# Mutational analysis of a nanobody designed against ribonuclease P protein

The target is the protein component of ribonuclease P from Bacillota.

Target sequence: MKKEYRVKKSQEFAEIMNYKKFYTCPSFAIYVKPRKEDHARVGISVGKKMGKAVVRNKIKRQVRMMVQDIYSFEEKFDTIILVRVKYHEENYINNKKLLERLVKKVKI

Starting nanobody, numbered sequentially rather than by an antibody scheme: EVQLVESGGGLVQPGRSLTLSCAASGFTSSFFFIGWYRQAPGKQRELVAAIIDDMTYYADSVKGRFTISRDNAKNSIYLQMNSLRPEDTALYYCAARDSETIGEYWGQGTQVTVSS

A model of the two together, with the target as the first chain:
């Protein structure tokens, strides 16, 4: 995922999360806010309860691959994807389907 | 059941320091967002400092003066407030967001008054 499509700064995570518009499914929650740029940007939050650093980094890489397939980056919103514990109980393909359905629910 | 209880507020002179504490009962590692908000009279509640996963956030008005930290062993979150100014006078709230319930939890607030 190109750097221009990433949300990385703590200021921006805070701004998107404080907009308080979110959608949930078993493996994910997504926080959304109208986009700042002429393209969509995506950030990924994997909390410490998900495992040690190596496990969390693996999850981030997997979710970035899902985002590359799901997003065109022409969406009208920025997204923070929060990974939930149920993620561990699903395989990659099922988690990707869950995330795709969740993103398609967004109305902004 | 998650409960957050703030303490450490009070009346202090300008230039002095205070440490606010937030004790969490029912705390779990599923808090992905932990923050301090404040609300001054006649103003809207504003985010002052937060821990978001491995990142920290500070509002511009408090950068360099305030430090957020947490002690997992004590299930506590702290706000160290140095070089206090009259404009820091507010009711300070601890808040957390949980990744599993997606719930937002608030304390009742602790008053900080900075006055000559």
């Amino acid at each position: 995922m190109k750097k221009e499509y990433r949300v990385k700064k703590s200021q921006e995570f805070a701004e998107i999360m404080n907009y308080k518009k979110f959608y949930t499914c078993p493996s994910f929650a997504i926080y959304v806010k109208p986009r700042k740029e002429d393209h969509a940007r995506v950030g990924i939050s994997v909390g410490k309860k998900m495992g040690k650093a190596v496990v969390r980094n693996k999850i981030k890489r997997q979710v970035r691959m899902m985002v590359q397939d799901i997003y065109s980056f022409e969406e009208k919103f920025d997204t923070i994807i929060l990974v939930r514990v149920k993620y561990h109980e699903e395989n990659y393909i099922n988690n990707k389907k869950l995330l795709e359905r969740l993103v398609k629910k967004v109305k902004i | 059941e998650v409960q957050l209880v703030e303490s450490g507020g009070g009346l202090v002179q300008p230039g002095r320091s205070l440490t606010l504490s937030c004790a969490a009962s029912g705390f779990t590692s599923s808090f992905f967002f932990i923050g301090w908000y404040r609300q001054a009279p006649g103003k809207q509640r504003e985010l002052v400092a937060a821990i978001i996963d491995d990142m920290t956030y500070y509002a511009d008005s408090v950068k360099g003066r305030f430090t957020i930290s947490r002690d997992n062993a004590k299930n506590s979150i702290y706000l160290q407030m140095n070089s206090l100014r009259p404009e820091d006078t507010a009711l300070y709230y601890c808040a957390a967001r949980d990744s599993e319930t997606i719930g937002e939890y608030w304390g009742q607030g602790t008053q900080v008054t900075v006055s000559s």

All structures and effects on binding are computational predictions, not measurements.

Mutant 1. S29D+S99V alters the binder's S29 in CDR1, which grazes target K49, and S99 in CDR3, which rests on target L82 and makes a backbone hydrogen bond to target R84. The pair is predicted to strengthen binding and becomes the baseline. D29 now lies against target K49, and V99 keeps the backbone bond, while binder S30 loses target K49 and binder I102 loses target R84. An acid near the lysine may help, as may valine's preference for an extended backbone, but this mutant does not separate the two.

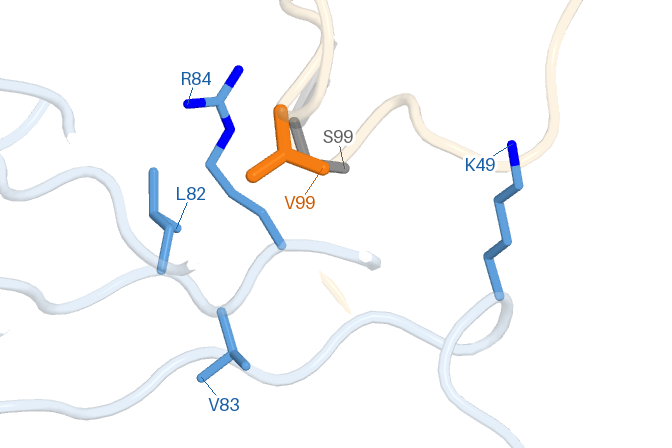
S99V beside target K49, L82, V83 and R84, with the old side chain gray, the new one orange and the target's residues blue. Dashes in these pictures mark polar contacts in a single prediction; some don't hold up in repeat predictions, and the text doesn't count them.

Mutant 2. D29L+D54S replaces two binder acids: D29, against target K49, and D54 in CDR2, salt-bridged to target K48. This mutant is predicted to bind far more loosely than the baseline and is dropped. L29 only brushes target K49, which binder S30 contacts again, and S54 has no stable partner. Removing two negative charges from a lysine-rich patch probably accounts for the loss.

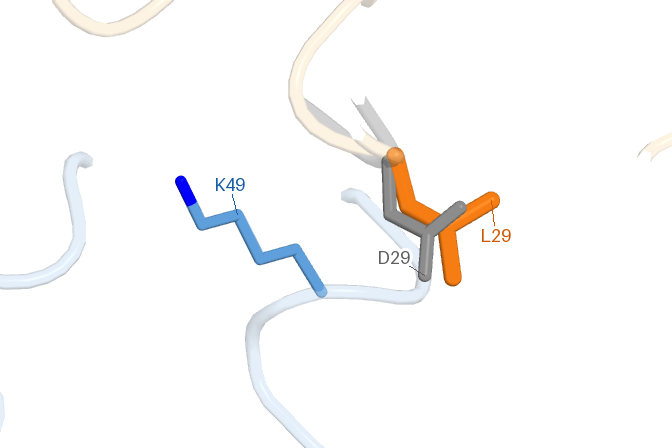
D29L beside target K49.

Mutant 3. D53N changes a CDR2 aspartate that hydrogen-bonds to S45 on a target strand. The computed outcome is an improvement, and the mutation joins the baseline. N53 keeps that bond and adds contact with target G47, while binder D54 shifts its salt bridge from target K48 to K60. A neutral amide may settle against the target backbone more easily than a carboxylate of the same size.

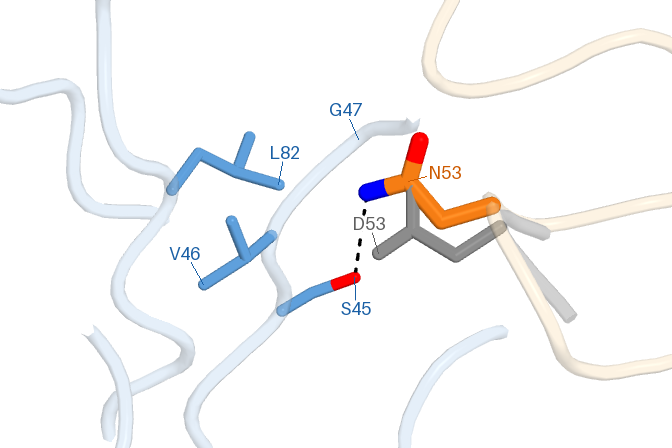
D53N beside target S45, V46, G47 and L82.

Mutant 4. Y58L replaces a CDR2 tyrosine that only just reaches target Q11. The predicted interface is about as good as that of the baseline, so Y58 stays. The leucine makes no lasting contact, suggesting that this peripheral position contributes little.

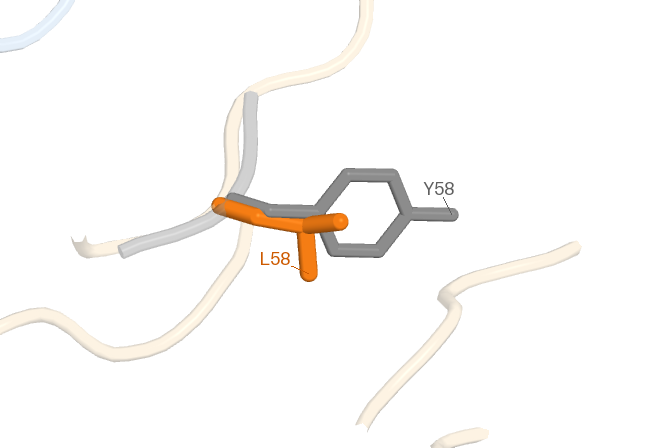
Y58L, with no target residue near enough to draw.

Mutant 5. M55Q exchanges a CDR2 methionine lying against target K9, S10 and F13. The mutation greatly weakens predicted binding and is discarded. Q55 still touches target S10 and hydrogen-bonds to its backbone, but loses K9 and F13, and binder D54 returns from target K60 to K48. The new polar bond apparently cannot replace hydrophobic packing on the phenylalanine.

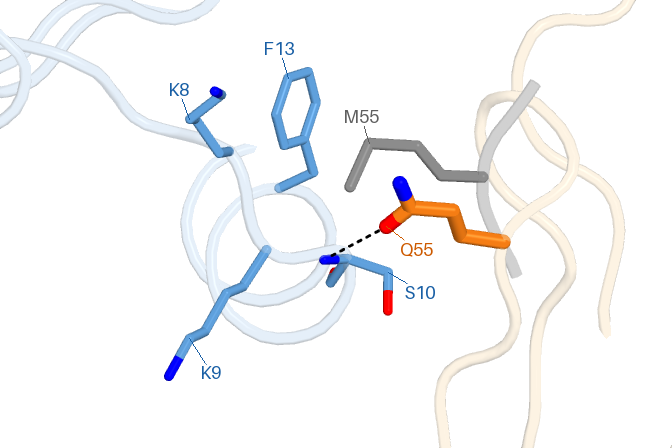
M55Q beside target K8, K9, S10 and F13.

Mutant 6. R97Y replaces a CDR3 arginine that hydrogen-bonds to target N18 and the backbone of target M17, close to the like charge of target K20. The mutant is modelled to bind much less tightly, and R97 is retained. Y97 trades both bonds for one to target K20, and binder D54 loses its bridge to target K60. The arginine's hold on the target helix seems to outweigh any repulsion from the lysine.

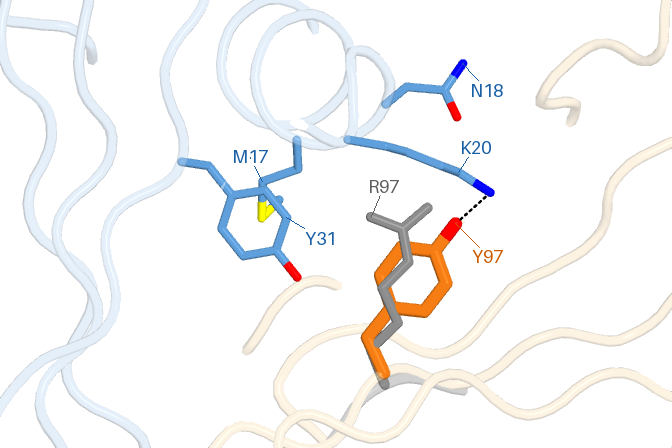
R97Y beside target M17, N18, K20 and Y31.

Mutant 7. Y57L+E100I alters Y57 in CDR2, which covers target S10, Q11 and A14, and E100 in CDR3, which contacts and hydrogen-bonds to target R84 and V85. The predicted result is a large loss, and neither mutation is kept. L57 no longer reaches target A14, binder I52 loses target F13, and I100 retains only its backbone bond to target R84. Thinner contact at either site could be responsible.

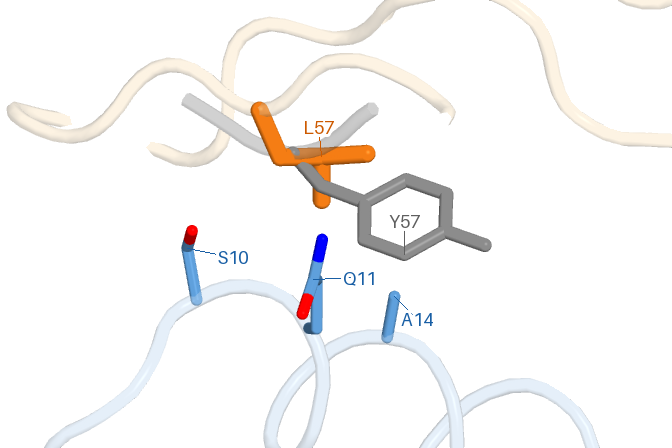
Y57L beside target S10, Q11 and A14.

Mutant 8. I102M changes a CDR3 isoleucine resting on target F22 and T24. The modelled interface is better than that of the baseline, and the mutation is carried forward. M102 keeps both contacts and extends to target A29 and Y31, while binder N53 gains target V46. The longer, unbranched side chain probably fits more of this largely hydrophobic sheet surface.

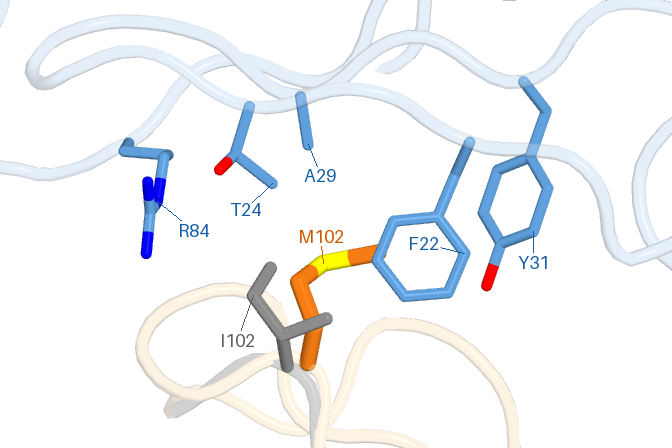
I102M beside target F22, T24, A29, Y31 and R84.

Mutant 9. D29N neutralizes the CDR1 aspartate next to target K49. It leaves predicted binding essentially unchanged and is not adopted. N29 lies against the same lysine, so a negative charge appears unnecessary here.

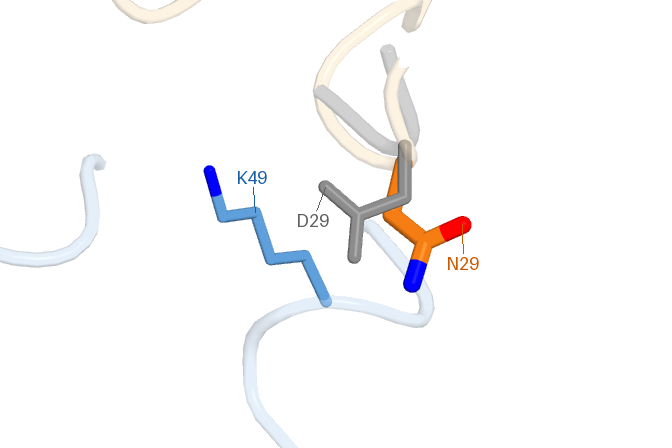
D29N beside target K49.

Mutant 10. N53H+R97K alters binder N53, which bonds to target S45 and touches V46 and G47, and binder R97, which bonds to target M17 and N18. The mutant is expected to bind more loosely and is set aside. H53 preserves the asparagine's contacts, whereas K97 loses both bonds yet stays near target K20. Binder D54 and M55 also lose target K60 and K9, respectively. Lysine plausibly keeps the repulsion without arginine's compensating bonds, although the bulkier histidine may contribute.

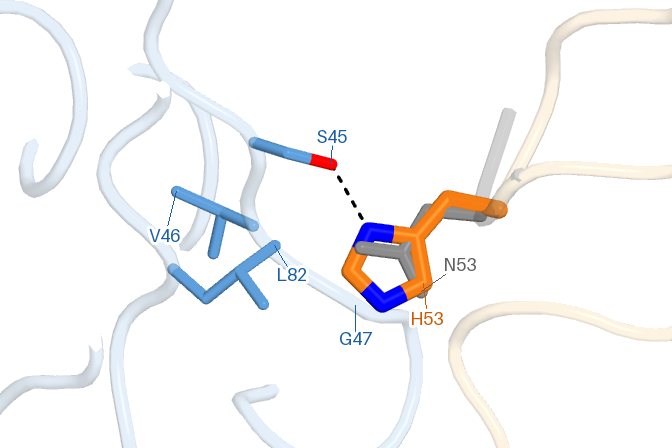
N53H beside target S45, V46, G47 and L82.

Mutant 11. T56F replaces a CDR2 threonine whose backbone hydrogen-bonds to target S10. The computed outcome is no appreciable change, and T56 remains. F56 makes the same bond, consistent with a contact that depends little on the side chain.

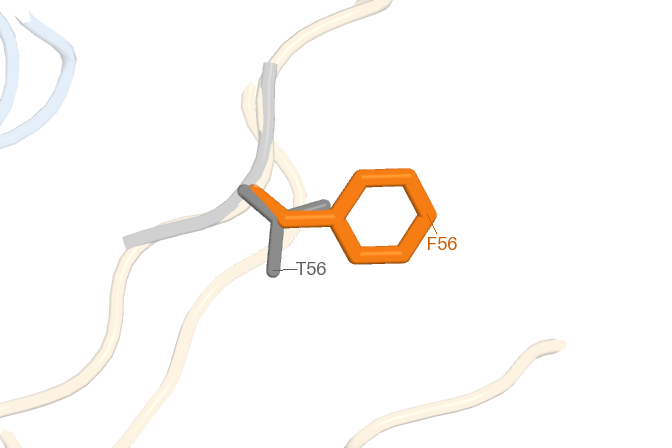
T56F, with no target residue near enough to draw.

Mutant 12. D54E lengthens the CDR2 acid paired with target K60. The predicted interface roughly equals that of the baseline, which stands. E54 pairs with target R56 instead, suggesting that this basic patch offers an acid alternative partners.

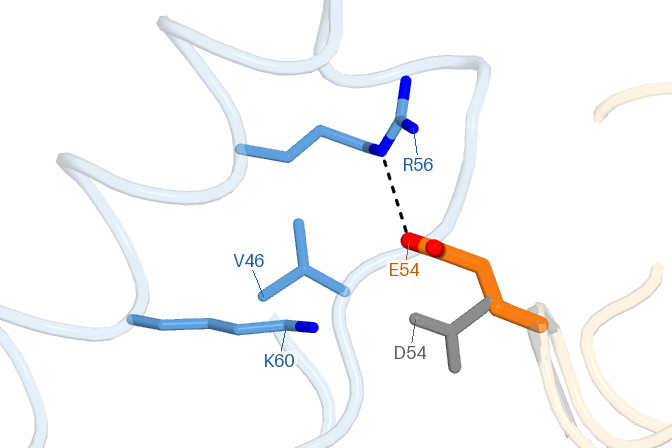
D54E beside target V46, R56 and K60.

Mutant 13. I34V+V99I changes I34 in CDR1, which has no stable target contact, and binder V99, which touches target L82 and bonds through its backbone to target R84. The pair leaves modelled binding about the same and is not kept. V34 stays out of contact, while I99 adds packing against target R84 as binder E100 loses it. Binder R97 swaps its bond to target N18 for one to Y31. These exchanges may simply balance.

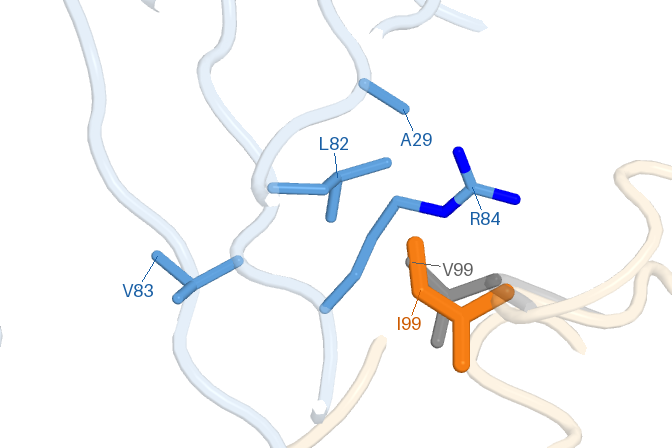
V99I beside target A29, L82, V83 and R84.

Mutant 14. D29E+M55D alters binder D29, against target K49, and binder M55, against target K9, S10 and F13. The mutant is predicted to bind far more loosely and is rejected. E29 merely skims target K48 and K49, and D55 scarcely reaches target S10. Binder N53 loses target V46 and G47, and binder D54 moves from target K60 to K48, though framework L47 gains target N18. Putting a short acid at the methionine's hydrophobic site is the likelier cause, but a cost from D29E cannot be excluded.

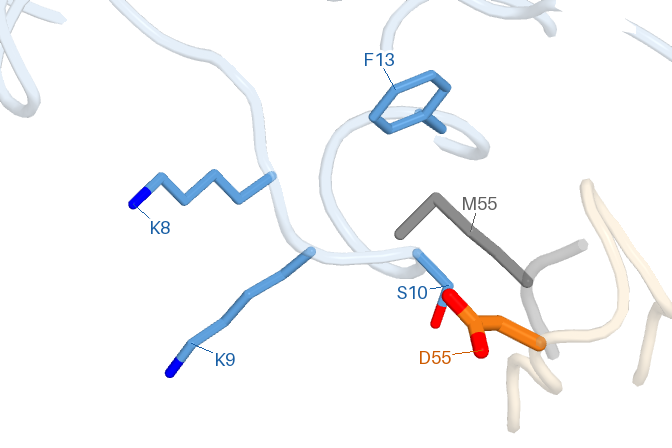
M55D beside target K8, K9, S10 and F13.

Mutant 15. D29S returns the binder aspartate beside target K49 to the starting serine. The predicted outcome is little or no change, so D29 stays. Serine also contacts the lysine in this setting, which points indirectly to S99V as the source of the gain in mutant 1.

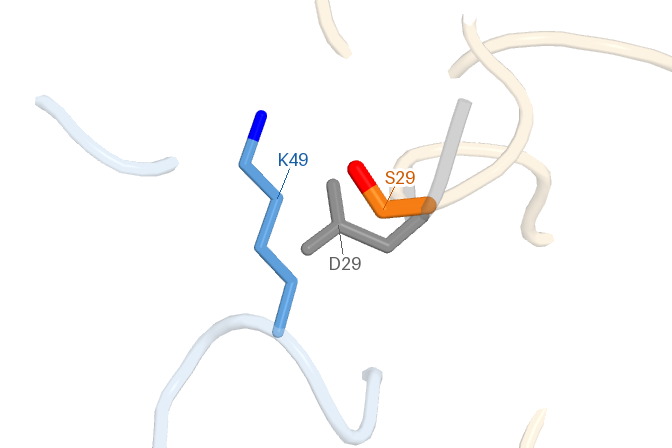
D29S beside target K49.

Mutant 16. N53M replaces the CDR2 amide that bonds to target S45 and touches V46 and G47. The computed interface is worse than that of the baseline, and N53 is retained. M53 touches target S45 and G47 but forms no hydrogen bond. Binder D54, M55 and M102 lose target K60, K9 and T24, respectively. The site seems to prefer a compact polar group.

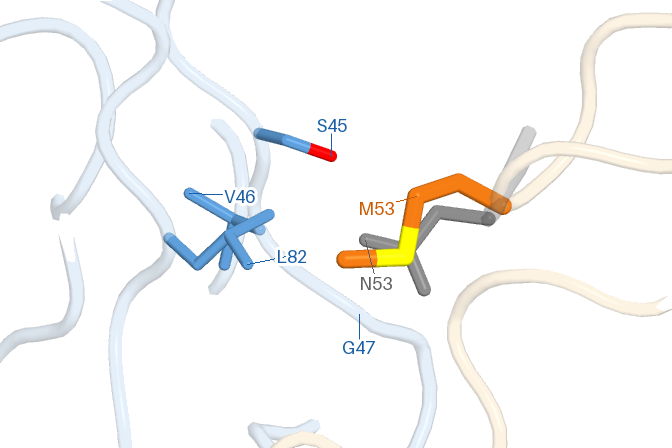
N53M beside target S45, V46, G47 and L82.

Mutant 17. D54E+T56I changes two CDR2 residues, the acid bridged to target K60 and the threonine backbone-bonded to target S10. The pair leaves expected binding much as it is and is not adopted. E54 bridges both R56 and K60 of the target, and I56 keeps the backbone bond. The contacts do not explain why the extra bridge brings no gain.

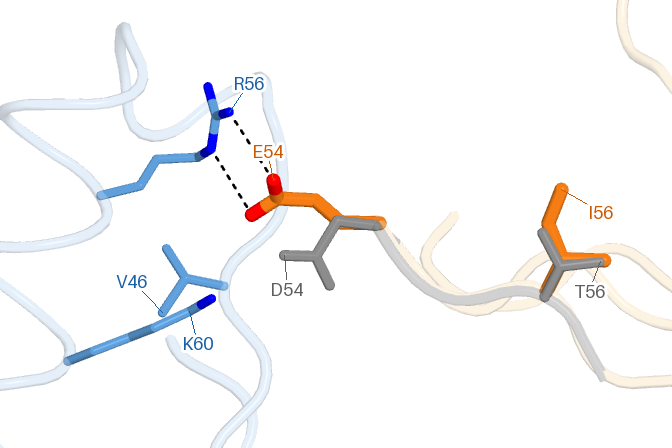
D54E+T56I with target V46, R56 and K60.

Mutant 18. M55W+V99W places tryptophans at binder M55, against target K9, S10 and F13, and binder V99, against target L82 and bonded to R84. The mutant is modelled to bind much more loosely and is dropped. W55 trades target K9 for K8, and W99 keeps the backbone bond but leaves target L82 to lie on K49, R84 and V85. Binder D29, N53 and D54 lose target K49, V46 and K60, respectively. One or both large rings probably displace neighboring contacts.

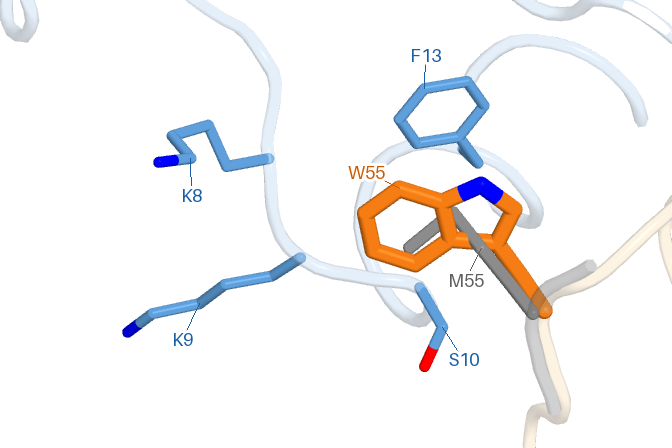
M55W beside target K8, K9, S10 and F13.

Mutant 19. T56I alone replaces the CDR2 threonine whose backbone bonds to target S10. The predicted interface is comparable to that of the baseline, which is kept. The bond persists, again suggesting that the main chain does the work.

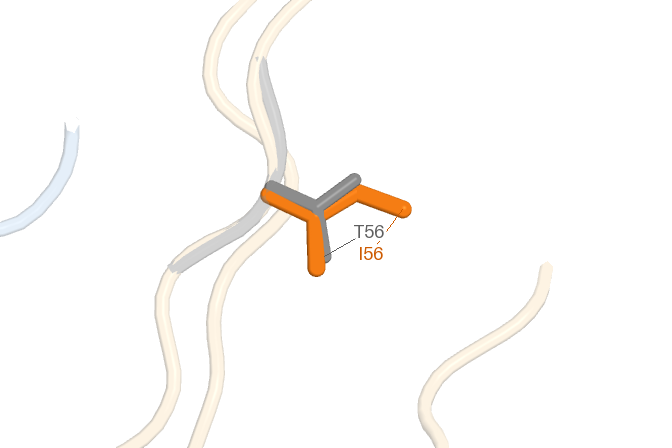
T56I, with no target residue near enough to draw.

The best design overall is S29D+D53N+S99V+I102M. Its interface is confidently modelled, and its predicted binding is far better than that of the starting nanobody.

Final sequence: EVQLVESGGGLVQPGRSLTLSCAASGFTDSFFFIGWYRQAPGKQRELVAAIINDMTYYADSVKGRFTISRDNAKNSIYLQMNSLRPEDTALYYCAARDVETMGEYWGQGTQVTVSS

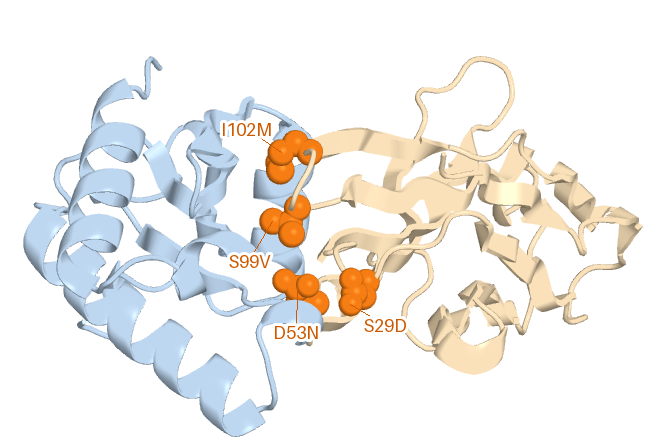
The final complex, with the target pale blue, the binder pale orange and side chains that differ from the start as orange spheres.

In CDR2, the predictions favor a compact, neutral hydrogen-bonding residue at 53 for target S45, an acid of either length at 54 for the basic patch around target R56 and K60, and a flexible hydrophobic methionine at 55 for target F13. Binder I52 and Y57 cover the adjoining helix surface.

In CDR3, they favor arginine at 97 for target M17 and N18, valine or isoleucine at 99 by target L82, and methionine at 102 across target F22, T24, A29 and Y31. Binder E100 holds target R84 and V85, though it is never varied alone. Binder F32, Y37 and E104 supply aromatic packing, a hydrogen bond and a salt bridge, respectively, but their importance is untested.

Binder positions 56 and 58 tolerate the substitutions tried, and 29 accepts serine, aspartate or asparagine. The predictions disfavor glutamine at 55, methionine at 53 and replacement of R97. On the less direct evidence of paired mutations, they also disfavor losing the acid at 54, adding one at 55, or placing tryptophans at 55 and 99.